Tuning a helical minibinder against a cold-shock domain

The starting design was a 64-residue minibinder that lay with its first and third helices against a cold-shock DNA-binding domain protein from the Bacteroidota/Chlorobiota group.

Target sequence: MAARRGVVKWFDAKKGYGFIIHPEGGADIFVHYSQIISERRFKTLRTGQIVEFELHEGPKGLHARNVVPLDEVQRKAASGERTPRQQQSHSLSRS

Starting binder: GPSPEERLREIDRQFWRDPRKGRRLLRRLRRVRREMRRRGLRFSYEEERFFDFLEEEIEEALAQ

In silico complex, binder last:
Amino acid sequence: MAARRGVVKWFDAKKGYGFIIHPEGGADIFVHYSQIISERRFKTLRTGQIVEFELHEGPKGLHARNVVPLDEVQRKAASGERTPRQQQSHSLSRS
Amino acid sequence: GPSPEERLREIDRQFWRDPRKGRRLLRRLRRVRREMRRRGLRFSYEEERFFDFLEEEIEEALAQ
């Protein structure tokens, strides 16, 4: 599956979902917070944010998987050290 | 009581926290829609997309 770039149309942080504008003029692409790859504790997106994602077709429309905010990727790529082979370890409080 | 969309969000949070509960959560998810149909209620477009994504996510987890 090829990665695509798109612009976030809107995202509702309270509901945990929103839409990406289809980069090729198709139907809006659903995005859910569980698909956001970020080191931030609270996964959210902002209107107009540029993301990279995998486009998938579900029963009732298009949705995105493995959504990466590109401003975060550019900063991490500039620092250069970590492989992306695994997301961060679990962040649950253990104390 | 909680709205249908609030019930979807609760199922979503529980699934994210513990995917091993997938089979139980899928039954609860489908019950929400059955109860809405019985009451003549409909999800909005965005809520339908949310329901569909959540159902697929859980089904994929169950299928491995």

Helix 3 supplied most of the interface. Its Y45, E46, R49, F50 and F53 covered an aromatic patch formed by the target's W10, Y17, F19, F30 and H32, while its acidic residues met target K60 and R65. From helix 1, E5 and D12 hydrogen-bonded to target Y17 and H32, respectively. All structures here, and all verdicts on binding, came from computation rather than measurement.

The first design combined W16S and F50M, and predicted affinity was about unchanged. Serine gave up the tryptophan's packing against target Y33 and S34, while methionine reached target Y17, F30 and H32 as phenylalanine had. Binder E46 also gained a salt bridge to target K15. The starting design remained the baseline, the best design so far and the parent of the next.

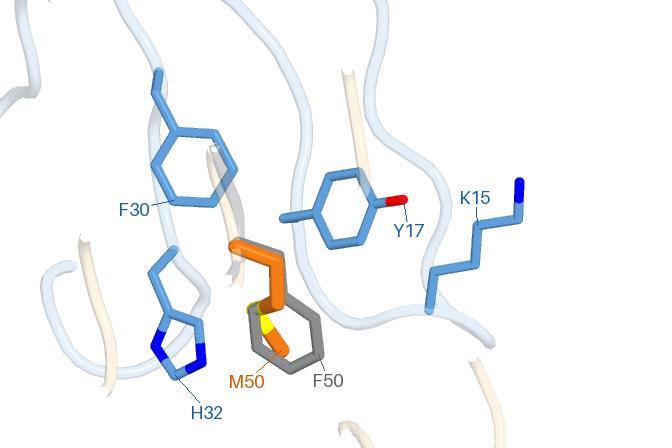
F50M beside target K15, Y17, F30 and H32, with the old side chain in gray, the new one in orange and target residues in blue. The close-ups each come from a single predicted structure, whose polar contacts are dashed; the discussion ignores those that don't recur across predictions.

With E5K and D12E, predicted affinity decreased sharply. Lysine lost the hydrogen bond to target Y17 and found no stable partner, whereas E12 kept the bond to target H32. That suggests the charge reversal was costly, perhaps because target K15 lay nearby.

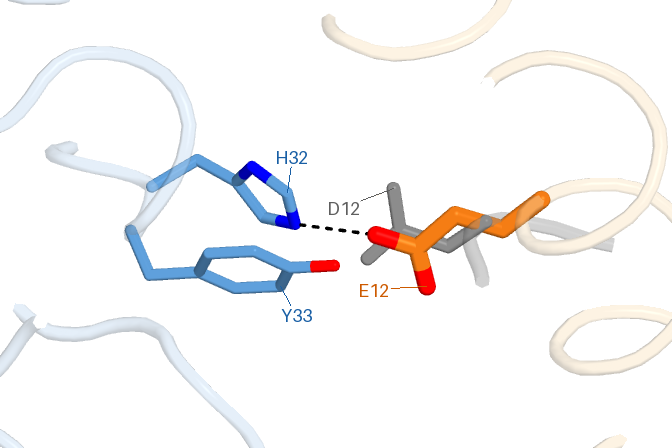
D12E beside target H32 and Y33.

A design carrying R9Y and D12T was predicted to bind much more weakly. Binder R9 had rested against target K15, and D12 had bonded to target H32. The variant could not be placed reliably on the target, so its contacts offered no explanation.

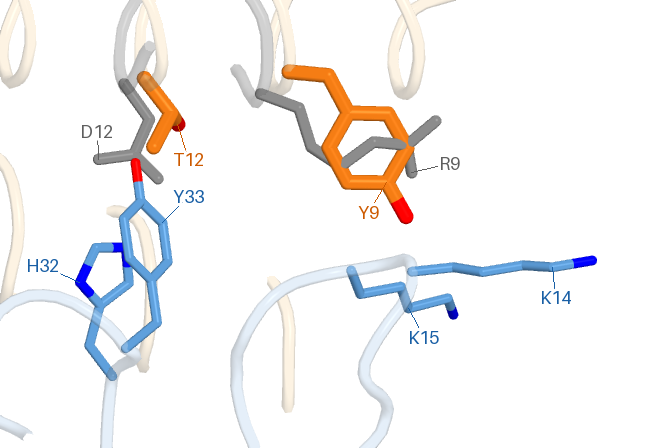
R9Y and D12T, overlaid on the earlier design's pose, near target K14, K15, H32 and Y33.

E46Q and E47K, in helix 3, left predicted affinity roughly where it was. Glutamine stayed against target W10 and F19 and added packing and a hydrogen bond with Y17, which position 47 only grazed before and after. Binder E5 traded its own bond to that tyrosine for a salt bridge to target K15, so gains and losses may have cancelled.

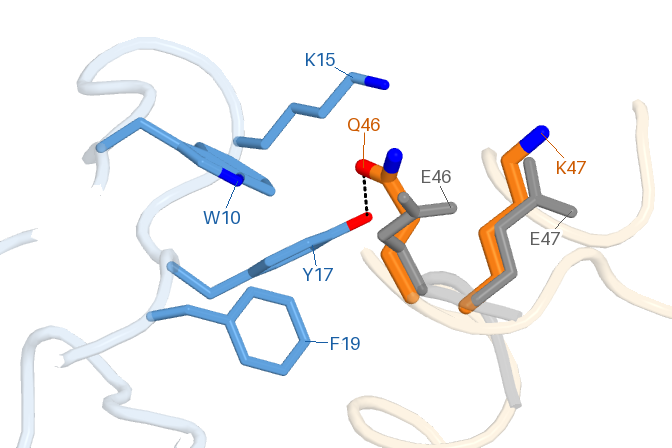
E46Q and E47K near target W10, K15, Y17 and F19.

Pairing R49H with F50S caused a large decrease in predicted affinity. Histidine kept the arginine's packing but not its hydrogen bond to the backbone of target L62, and serine fell short of target H32. Binder Y45 and F53 also lost some packing. New salt bridges formed around the edges, but apparently could not compensate for poorer coverage of the aromatic patch.

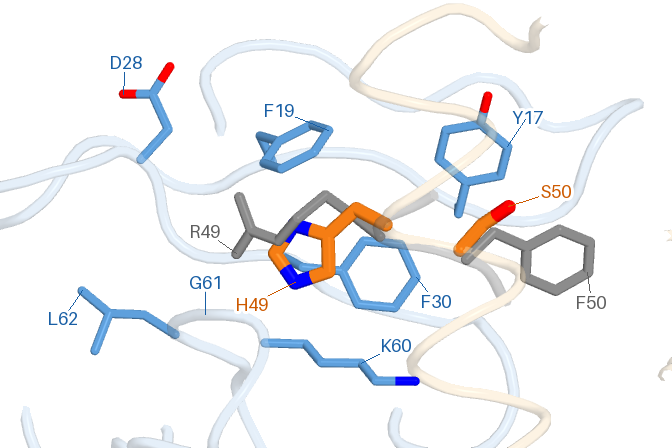
R49H and F50S with nearby target residues, including Y17, F19, F30 and L62.

With D52N and E60N, the binder was predicted to bind more tightly. N52 still lay against target K60 and now hydrogen-bonded to its backbone, while binder E55 gained a salt bridge to the same lysine. Unlike aspartate, asparagine can donate a hydrogen bond, which may suit this loop. These gains seem to have outweighed the loss of position 60's salt bridge to target R65. This design became the baseline.

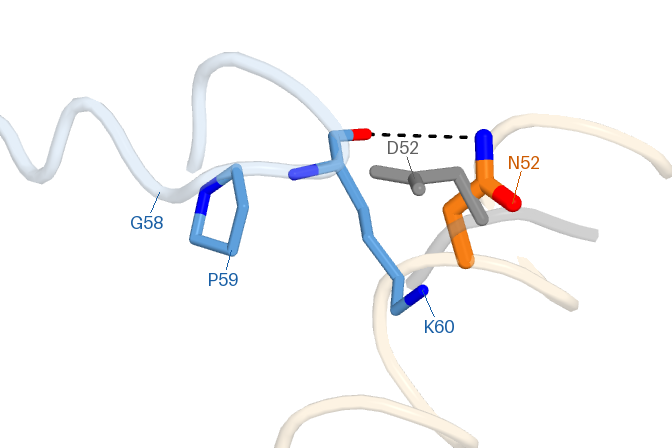
D52N beside target G58, P59 and K60.

Adding E5Y and Y45H decreased predicted affinity. Tyrosine only brushed target K15 and Y17, where glutamate had packed and hydrogen-bonded, and the smaller ring at 45 no longer held on to target F19. Either loss could have been responsible.

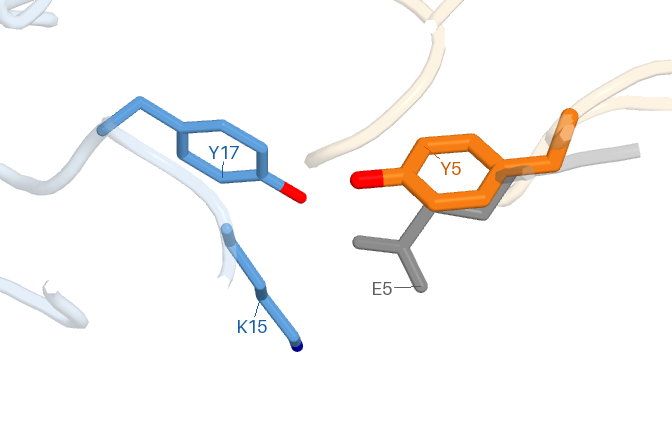
E5Y near target K15 and Y17.

D12N with N60F made little difference to predicted binding. N12 kept the hydrogen bond to target H32 and added one to Y33, suggesting that this position did not need a charge. Binder position 60 went from skimming target R65 to having no lasting contact, leaving its new ring unused.

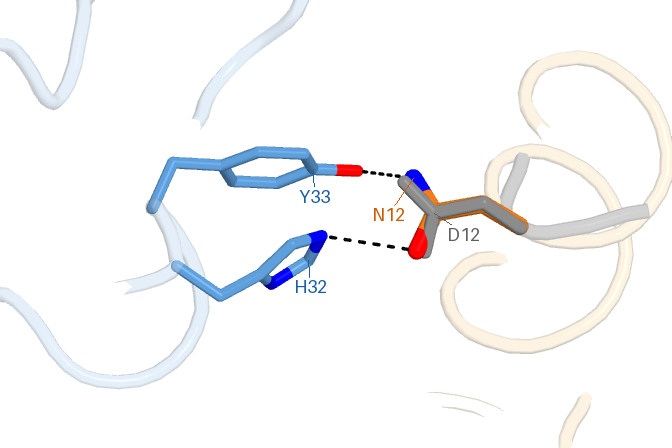
D12N beside target H32 and Y33.

The design with E5D and E55K was predicted to bind more weakly. Aspartate, one carbon shorter than glutamate, lost hold of target K15 and Y17. Lysine at 55 removed the salt bridge to target K60 by replacing an opposite charge with a like one.

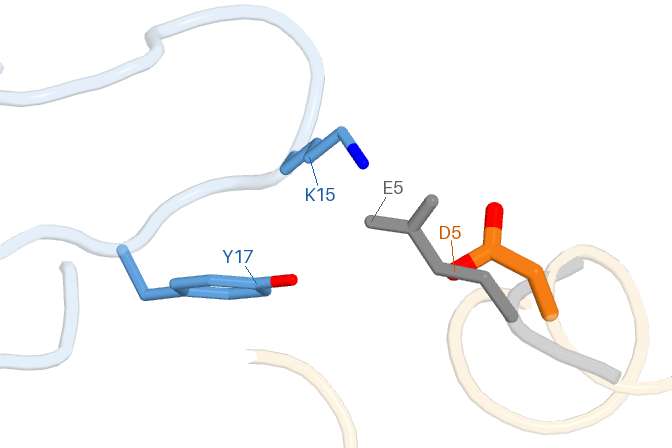
E5D near target K15 and Y17.

Next came D12S and E46P, and predicted affinity increased. Serine preserved the hydrogen bond to target H32, proline preserved the packing against target W10 and F19, and binder E5 gained packing against target Y17. Proline's nonpolar ring may suit those aromatics better than a carboxylate, or steady the beginning of helix 3, but neither mutation can be credited alone. Both were carried into the new baseline.

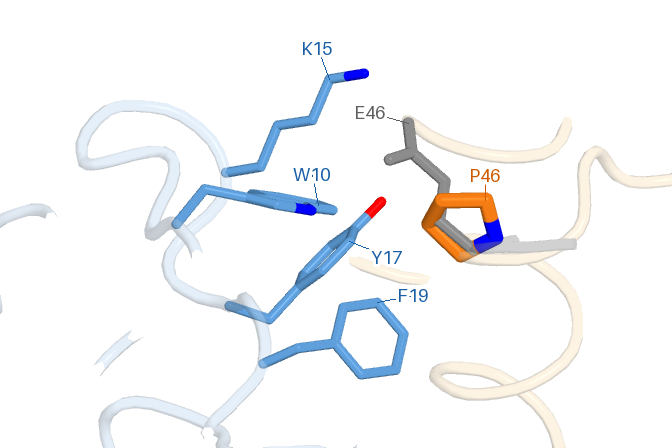
E46P among target W10, K15, Y17 and F19.

Predicted affinity fell steeply with R13V and F50L. Valine forfeited only a glancing contact with target Y33. Leucine still met target Y17 and F30 but missed H32, as serine had earlier, making it the likelier cause.

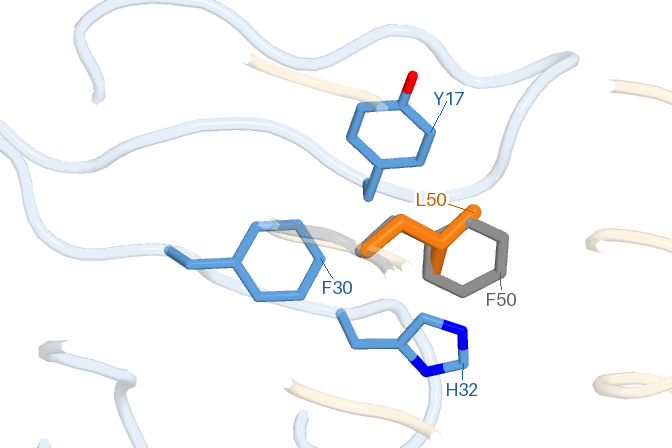
F50L beside target Y17, F30 and H32.

S12W and E56S gave a design predicted to bind more weakly. Tryptophan spread across target H32, Y33 and S34 and hydrogen-bonded to Y33, but the bond to H32 was gone. Serine at 56 also dropped the glutamate's hydrogen bond to target H56. The extra packing was apparently worth less than these polar contacts.

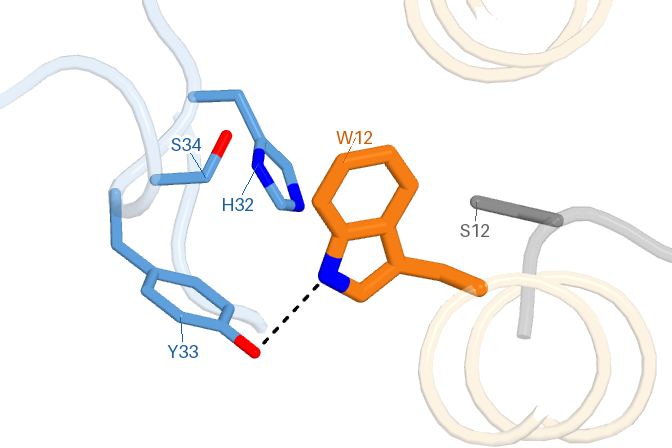
S12W beside target H32, Y33 and S34.

With R33E and N52S, predicted affinity held about level. Binder position 33, in helix 2, had no consistent target contact with either charge. S52 stayed against target K60 without bonding to its backbone, and binder E55 lost its salt bridge. Binder R49 picked up a bond to that backbone while releasing one to target D28, which may have partly compensated.

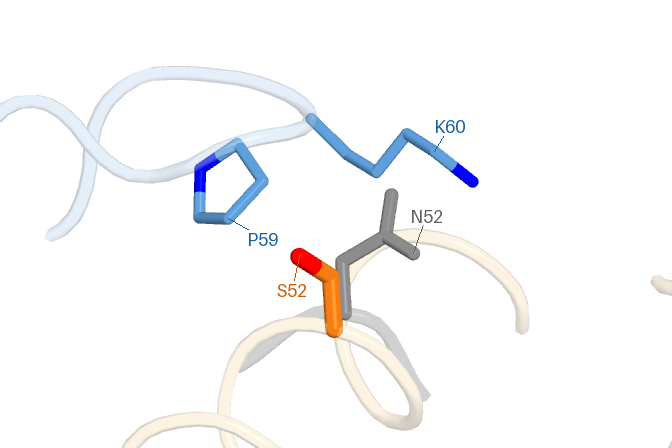
N52S next to target P59 and K60.

Combining E5D with Y45W lowered predicted affinity. This time aspartate kept the hydrogen bond to target Y17 and formed a salt bridge with target K15, though it no longer packed against the tyrosine. Tryptophan met target F19, as Y45 had. Such modest changes did not clearly explain the result.

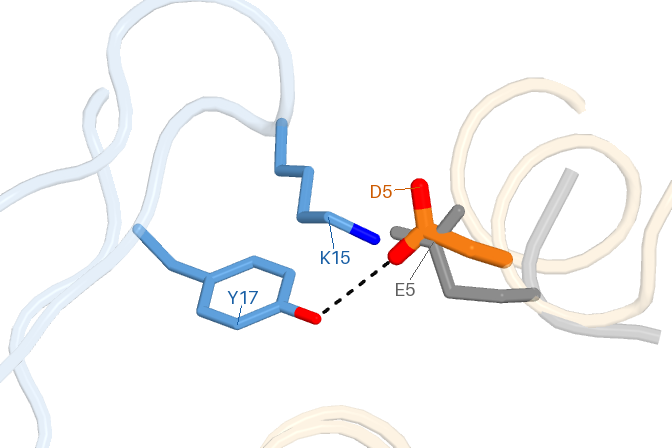
E5D with target K15 and Y17.

A design with R9V and R49A was predicted to bind about as tightly as the baseline. Valine still touched target K15, and alanine still met target F19 and F30, although the hydrogen bonds to the backbone of target D28 and L62 disappeared. Those bonds seem dispensable here, perhaps offset by new links from binder E5 to target K15 and binder R13 to target K14.

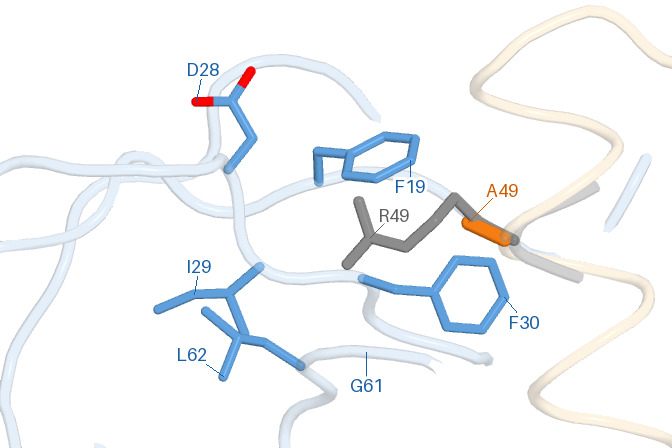
R49A near target F19, D28, I29, F30, G61 and L62.

P46E together with F50Y decreased predicted affinity. The restored glutamate kept target W10 but left F19, instead meeting Y17 and forming a salt bridge with K15. Tyrosine retained the phenylalanine's partners. The cost may have come from losing proline, from placing a hydroxyl in the aromatic patch, or both.

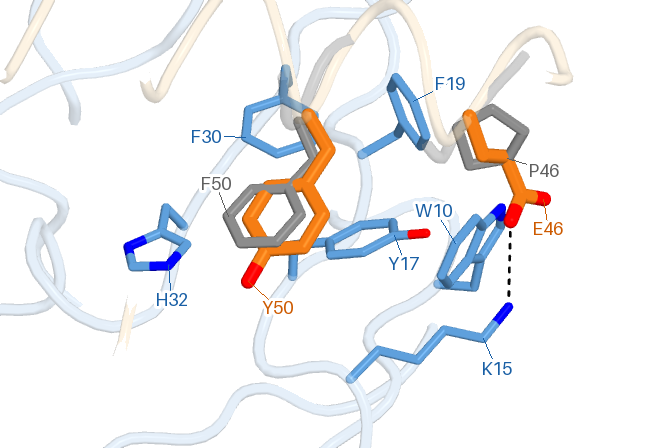
P46E and F50Y among target W10, K15, Y17, F19, F30 and H32.

With R49I and N52Q, the binder was predicted to bind far more weakly. Isoleucine lost the arginine's backbone bonds and, unlike alanine, its contact with target F19. Glutamine engaged more of the target's G58 to G61 turn, but binder E55 and E56 lost their bonds to target K60 and H56. The longer amide may have gained its contacts at its neighbors' expense.

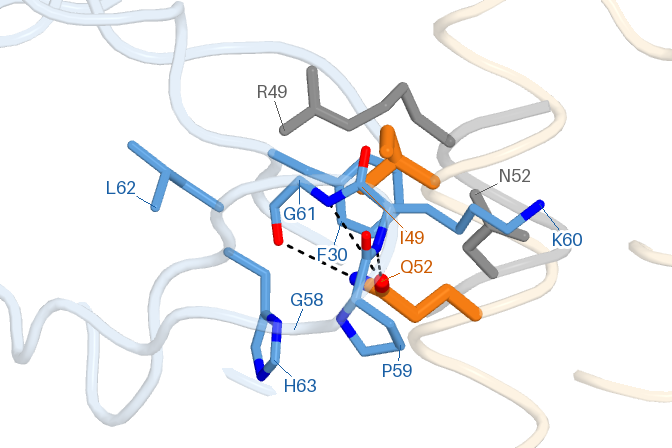
R49I and N52Q near target F30 and the stretch from G58 to H63.

The best design overall was therefore the baseline carrying D12S, E46P, D52N and E60N. It was predicted to bind much more tightly than the start, with a confidently modelled interface.

Final binder: GPSPEERLREISRQFWRDPRKGRRLLRRLRRVRREMRRRGLRFSYPEERFFNFLEEEIENALAQ

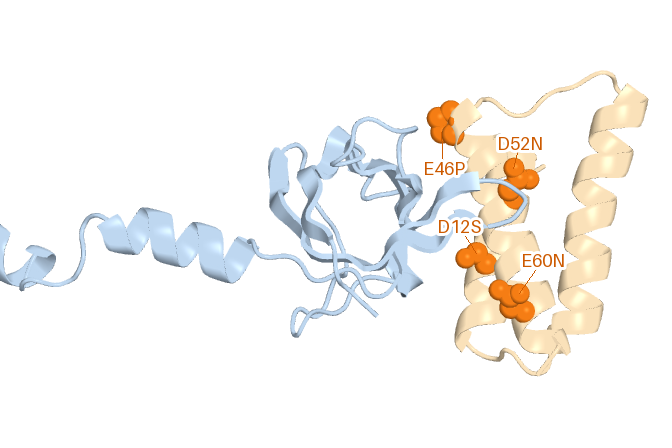
The whole final complex, with the target in pale blue, the binder in pale orange and side chains that differ from the start as orange spheres.

For this target, the predictions favor a helix that covers the aromatic patch with largely nonpolar side chains. Binder Y45 and P46 cover the end formed by target W10 and F19, while binder F50 and F53 cover target F30 and H32. Position 50 appears to need enough reach to span target Y17 to H32, as phenylalanine and methionine did. At 49, staying against target F19 and F30 seems more useful than arginine's backbone bonds, though not sufficient alone.

Around that core, the predictions favor glutamate at binder position 5 for target K15 and Y17, a small hydrogen-bonding residue such as serine at 12 for target H32, and asparagine at 52 for the backbone of target K60. Binder glutamates 55, 56 and 57 complete the rim by meeting target K60, H56 and R65. Because mutations came in pairs, these individual preferences remain inferences. The computed results argue against replacing binder E5, putting lysine opposite the target's lysines, shrinking position 50 to leucine or serine, and adding bulk at the rim at the cost of existing polar contacts.